An aspartate, the only acidic residue in the binding site, sat on a helix of the target, an HTH cro/C1-type domain-containing protein. A valine and a methionine lay about a turn further along, and a short loop led into that helix from the one before. The binder was a 119-residue nanobody, numbered here sequentially along its chain. All structures and effects on binding came from prediction, so they are plausible estimates and not measurements.

Target sequence: MSVLKNRLKEHRSARNLTQADLAVMAQVSRKTINTIENEVFIPSTLLALSLARVLDVKVEDLFYLEET

Starting nanobody: QVQLVESGGGLVQPGGSLRLSCAASGSISSFLIVGWYRQAPGEQRESVASMLGDTAKGYADSVKGRFTISRDNAKNTVALQMNSLKPEDTAVYYCHALRREGSTFRRYWGQGTQVTVSS

A model of the two together, with the target as the first chain:
């Protein structure tokens, strides 16, 4: 069973960006950013790639699978 | 060097309207994000409305449909039109701007303007 994990908070914070800043840059609600960071919401492929582009990293730097 | 100055706050009855304005001393077009935050007594400062560039806008859920952000690059101003005001909107409102500086961003704040919604 794979579980999706992320480093979104780490990459966002390293750039001095708030959740609200990242939300407007990615054109989603702040709640969407918060629920992704807290592993409540699994983003679409489009959103995951958009976040990686906004932060100028590879999508694999933000999201990864963890096995049980 | 970069200064942000808010105006337009005040006391208004529930259901009323106010327009906040923020004047920038430098070119407002140099900022990636401009916007408004607010802070109620005993609360953390929260984002209210933001603009990315000239057209893309983001709003807090609590103000969608009631508040409208706009900018005027020629006048170096950002405005927040606040309609259908509620007591819950009572807060100090801060103008906010974010500029890219290398691999990170620099954040600028205004001094704040008080908005009070009370009967």
């Amino acid at each position: 069973m794979s579980v999706l994990k992320n480093r979104l908070k780490e990459h966002r914070s390293a750039r001095n960006l708030t959740q609200a800043d990242l939300a407007v840059m990615a054109q989603v609600s702040r709640k969407t950013i918060n629920t992704i960071e807290n592993e409540v919401f699994i983003p679409s492929t489009l959103l995951a790639l958009s976040l990686a582009r906004v932060l100028d990293v590879k999508v694999e730097d933000l999201f990864y699978l963890e096995e049980t | 060097q970069v200064q942000l100055v808010e105006s337009g706050g005040g006391l208004v009855q529930p259901g009323g309207s106010l327009r906040l304005s923020c004047a920038a001393s430098g070119s407002i077009s140099s900022f990636l994000i401009v916007g408004w935050y607010r802070q109620a007594p005993g609360e953390q400062r929260e984002s209210v409305a933001s603009m990315l560039g000239d057209t893309a806008k983001g709003y807090a859920d609590s103000v969608k449909g009631r508040f409208t952000i706009s900018r005027d690059n020629a006048k170096n101003t950002v405005a927040l039109q606040m309609n259908s005001l509620k007591p819950e909107d009572t807060a100090v409102y801060y103008c906010h701007a974010l500029r890219r500086e290398g691999s990170t961003f620099r954040r600028y704040w205004g001094q704040g303007t008080q908005v009070t919604v009370s009967s």

In the starting model, the aspartate, target D21, formed a salt bridge with binder R107 and lay against binder I33 and L98. The nanobody's L32, I33, S50 and L52 between them covered target V24 and M25. Its CDR3 residues T104, F105 and R107 ran along target R15, N16 and L17, and framework Y37 hydrogen-bonded to target T18. Each mutant carried one binder substitution and was compared with the incumbent, the best design up to that point.

R107F, in CDR3, was computed to be strongly unfavorable. The arginine had paired with target D21 and hydrogen-bonded to the backbone of N16. A phenyl ring can do neither, which probably explains why the mutant could not be placed on the target with confidence.

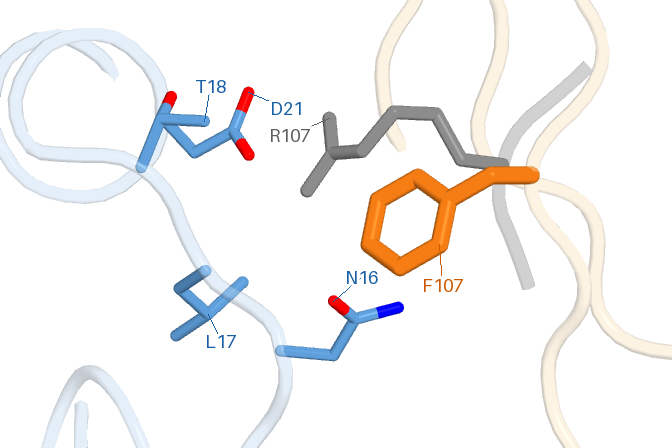
R107F laid onto the earlier pose near target N16, L17, T18 and D21, with the old side chain gray, the new one orange and target residues blue. Only one of the repeated predictions is pictured each time, with dashes for its possible hydrogen bonds; the text goes by what most predictions agree on, which may be fewer bonds.

For L98P, also in CDR3, the computed effect was very unfavorable. The leucine had rested against target D21, and with proline no reliable complex emerged. Proline shortens the side chain, removes a backbone NH and restricts the chain, so it may have distorted the base of the loop.

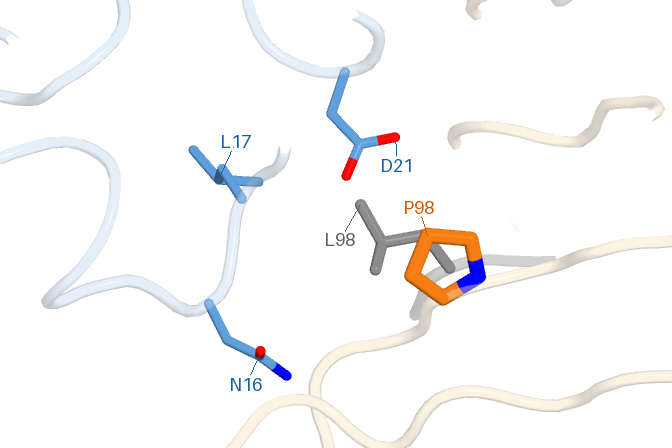
L98P laid onto the earlier pose, with target N16, L17 and D21.

G58L, in CDR2, was computed to be favorable, and this mutant became the incumbent. Glycine had only grazed target V24, whereas leucine packed against both A23 and V24. The gain plausibly came from covering nonpolar helix surface that a residue with no side chain had left open.

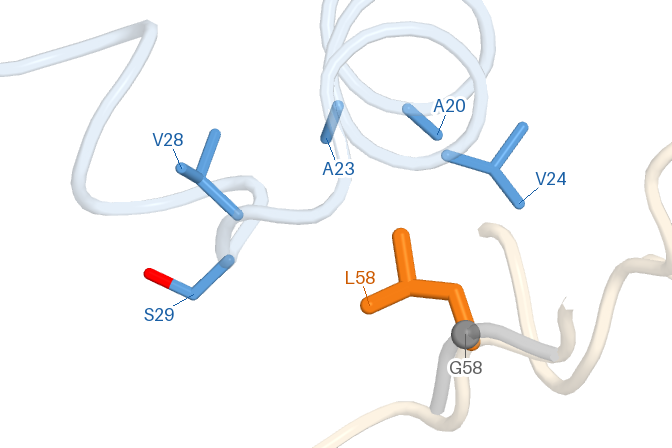
G58L with target A20, A23, V24, V28 and S29.

The CDR3 substitution F105W came out as unfavorable in the computation. Tryptophan kept the phenylalanine's backbone hydrogen bonds to target R15 and N16 and its packing on R15 and L17, and it also reached M25. Binder S50 gained contact with V24, but L32 lost M25, suggesting that the larger ring intruded on a neighbor's position.

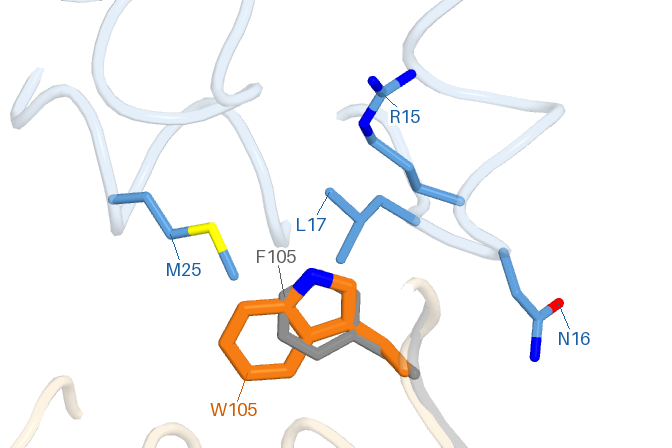
F105W with target R15, N16, L17 and M25.

Shortening a CDR2 side chain with L52V was computed to be unfavorable. Leucine had spanned target V24 and M25, while valine reached only V24. Binder F105 picked up a contact with M25, but this apparently did not replace the leucine's reach.

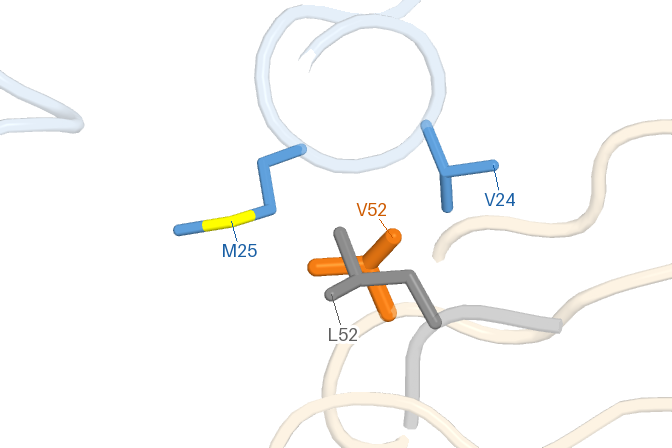
L52V with target V24 and M25.

F105Y was computed to be neutral, and phenylalanine stayed. Tyrosine made the same backbone hydrogen bonds and packed on target R15 and L17 as before. Its added hydroxyl found no partner on the target.

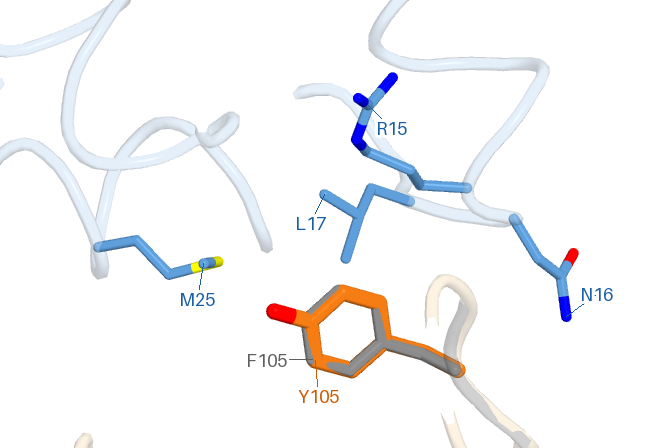
F105Y with target R15, N16, L17 and M25.

With F105H the computed change was favorable, and the new incumbent carried it together with L58. Histidine preserved the backbone hydrogen bonds and the packing on target L17, and it traded packing on R15 for a further hydrogen bond to that residue's backbone. A compact ring with a well-placed polar nitrogen seemed to suit this exposed main chain better than the three larger aromatics.

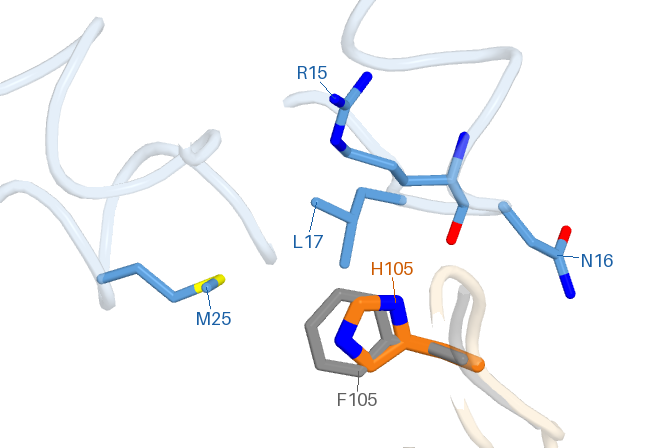
F105H with target R15, N16, L17 and M25.

Next door, T104S made no appreciable computed difference and was not kept. Serine, like threonine, hydrogen-bonded to the backbone of target R15 and lay against that residue. The two share a hydroxyl, so the threonine's methyl group appeared dispensable.

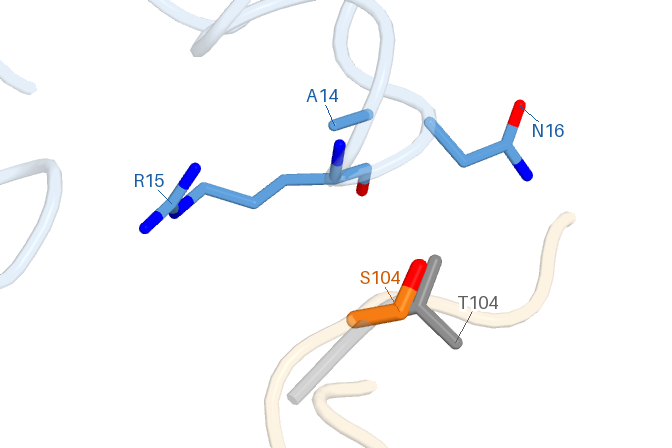
T104S with target A14, R15 and N16.

R100I, in CDR3, was computed to be unfavorable. The arginine had just brushed target M25, and isoleucine made no consistent contact with the target. So marginal a loss hardly explains the result, though a branched residue might have altered the loop's shape.

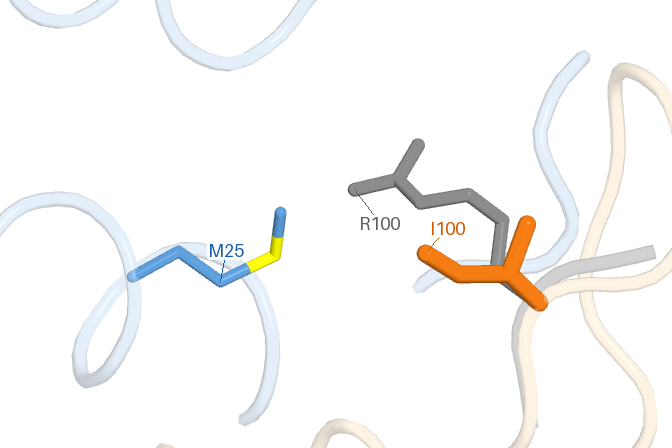
R100I with target M25.

In CDR1, I33S was computed to be highly unfavorable. Isoleucine had packed across target D21, V24 and M25 in the middle of the site, and the serine mutant gave no trustworthy pose. A small polar side chain presumably left a gap where the helix needed nonpolar support.

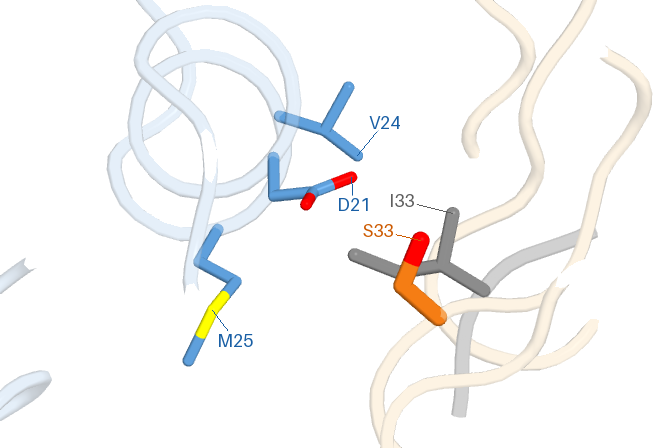
I33S with target D21, V24 and M25.

The computed effect of S50L, in CDR2, was also strongly unfavorable. Serine had sat at the edge of contact with target V24. In the mutant the nanobody adopted a different pose, where the leucine had no lasting contact with the target. There was probably too little room for it in the original arrangement.

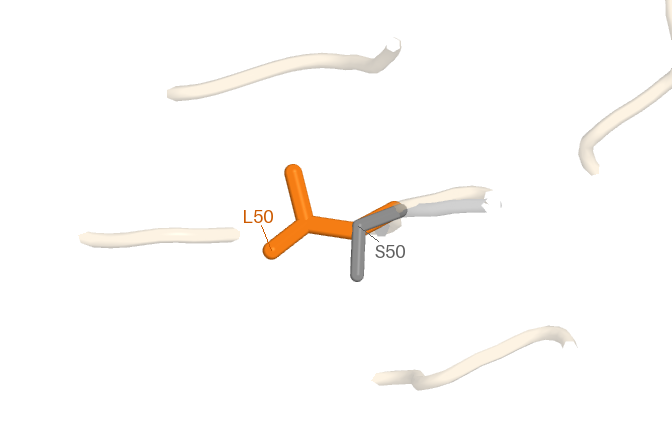
S50L, with the old binder laid onto the new pose and no target residue near enough to draw.

K57F, in CDR2, was computed to be about neutral, so lysine remained. Both side chains only skimmed target V24 and Q27. Trading a charge for an aromatic ring seemed to matter little at a position so loosely engaged.

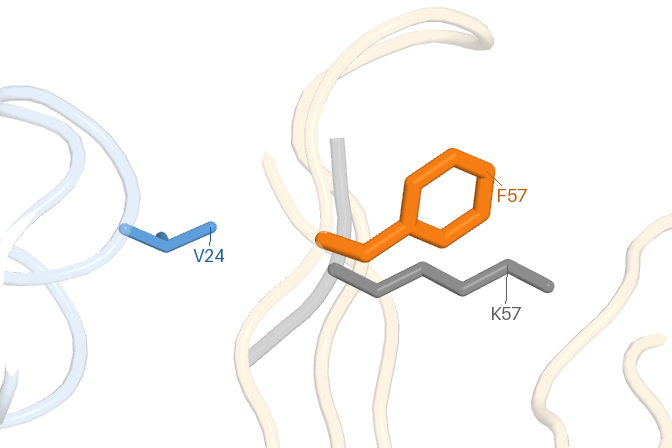
K57F with target V24.

H96Y, at the base of CDR3, was computed to be favorable and joined L58 and H105 in the incumbent. Histidine had scarcely reached target D21, but the longer tyrosine hydrogen-bonded to it. A hydroxyl is a good donor to a carboxylate, and this bond was the likeliest source of the gain. The surroundings shifted too: binder R107 added a hydrogen bond to N16 and packing on T18, and S50 settled against V24. Meanwhile binder I33, L58 and T104 lost their packing on M25, A23 and R15, respectively.

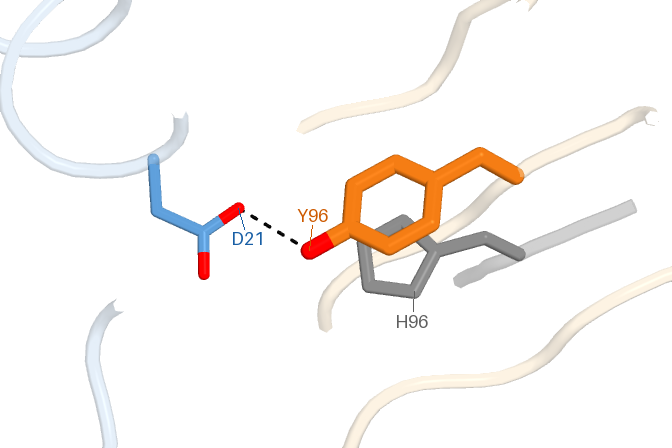
H96Y with target D21.

S103D, in CDR3, had an essentially neutral computed effect and was set aside. Serine and aspartate both stayed on the fringe of target A14 and R15. Although the arginine offered an opposite charge, no salt bridge formed.

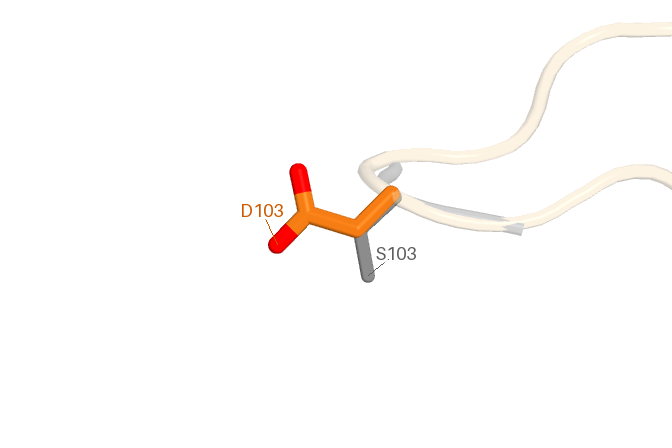
S103D, with no target residue near enough to draw.

S103L was likewise computed to be neutral. Leucine came no closer to real packing on target A14 or R15 than serine had. With polar, acidic and nonpolar residues faring alike, this position probably faced mostly solvent, and serine was retained.

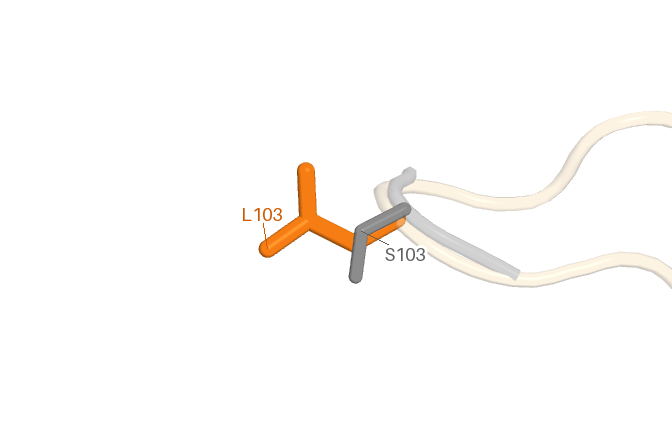
S103L, with no target residue near enough to draw.

The computation found L98W unfavorable. Tryptophan gave up the leucine's packing on target D21, instead hydrogen-bonding to the backbone of R15 and N16 and lying against L17. Binder I33, Y37 and L52 gained contacts with M25, T18 and V24, respectively, but L32 lost M25, S50 lost V24 and T104 lost its hydrogen bond to R15. The bulky ring appeared to rearrange the interface at a net cost. As with proline, leucine's fit beside D21 had not been reproduced.

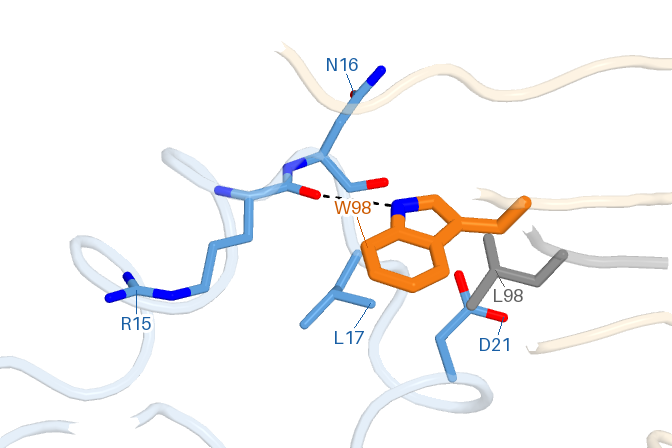
L98W with target R15, N16, L17 and D21.

L32W, in CDR1, was computed to be very unfavorable. Leucine had packed on target M25, whereas tryptophan held no stable contact with the target. Binder I33 regained M25, L58 regained A23 and Y37 bonded to T18, yet S50 left V24, and R107 lost its added bond to N16 and its packing on T18. The ring was probably too large to take the leucine's place against the methionine.

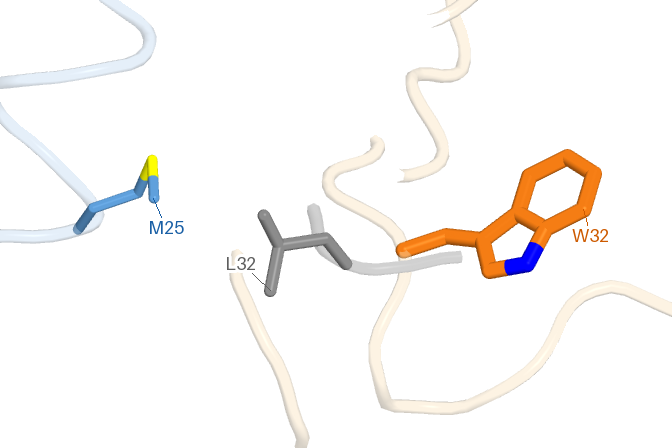
L32W with target M25.

The best design overall carried G58L, H96Y and F105H. It was computed to be far more favorable than the starting nanobody, and its interface was predicted with confidence.

Final nanobody: QVQLVESGGGLVQPGGSLRLSCAASGSISSFLIVGWYRQAPGEQRESVASMLGDTAKLYADSVKGRFTISRDNAKNTVALQMNSLKPEDTAVYYCYALRREGSTHRRYWGQGTQVTVSS

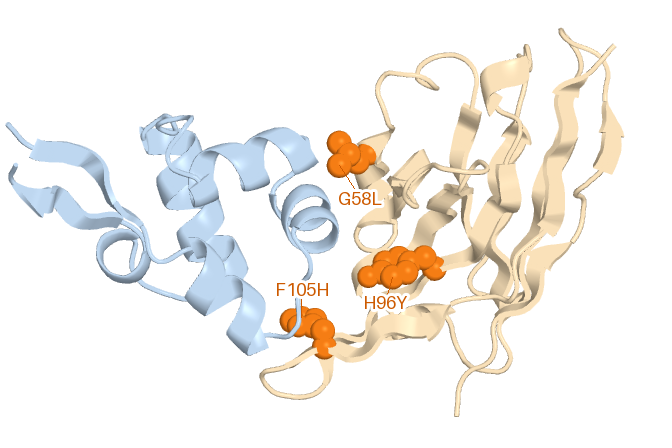
The whole final complex, with the target pale blue, the binder pale orange and the side chains that differ from the start as orange spheres.

Taken together, the predictions favored a binder that surrounded target D21 with a positive charge at position 107, a tyrosine hydroxyl at 96 and aliphatic packing from L98 and I33. Over target V24 and M25 they favored medium-sized aliphatic side chains, namely L32, I33, L52 and L58, with a small residue at 50. Along target R15 to L17 they favored hydrogen bonds to the backbone, made by a serine or threonine at 104, a histidine at 105 and R107. Binder positions 57 and 103 tolerated the changes tried, while R100 was better kept despite its faint contact.

The changes to avoid, by the same predictions, were removing the charge at 107, shrinking 33 or 52, enlarging 50, placing proline at 98, and putting tryptophan at 32, 98 or 105. Added bulk helped where it reached open surface or a polar partner, and tended to hurt where it disturbed neighbors already in place.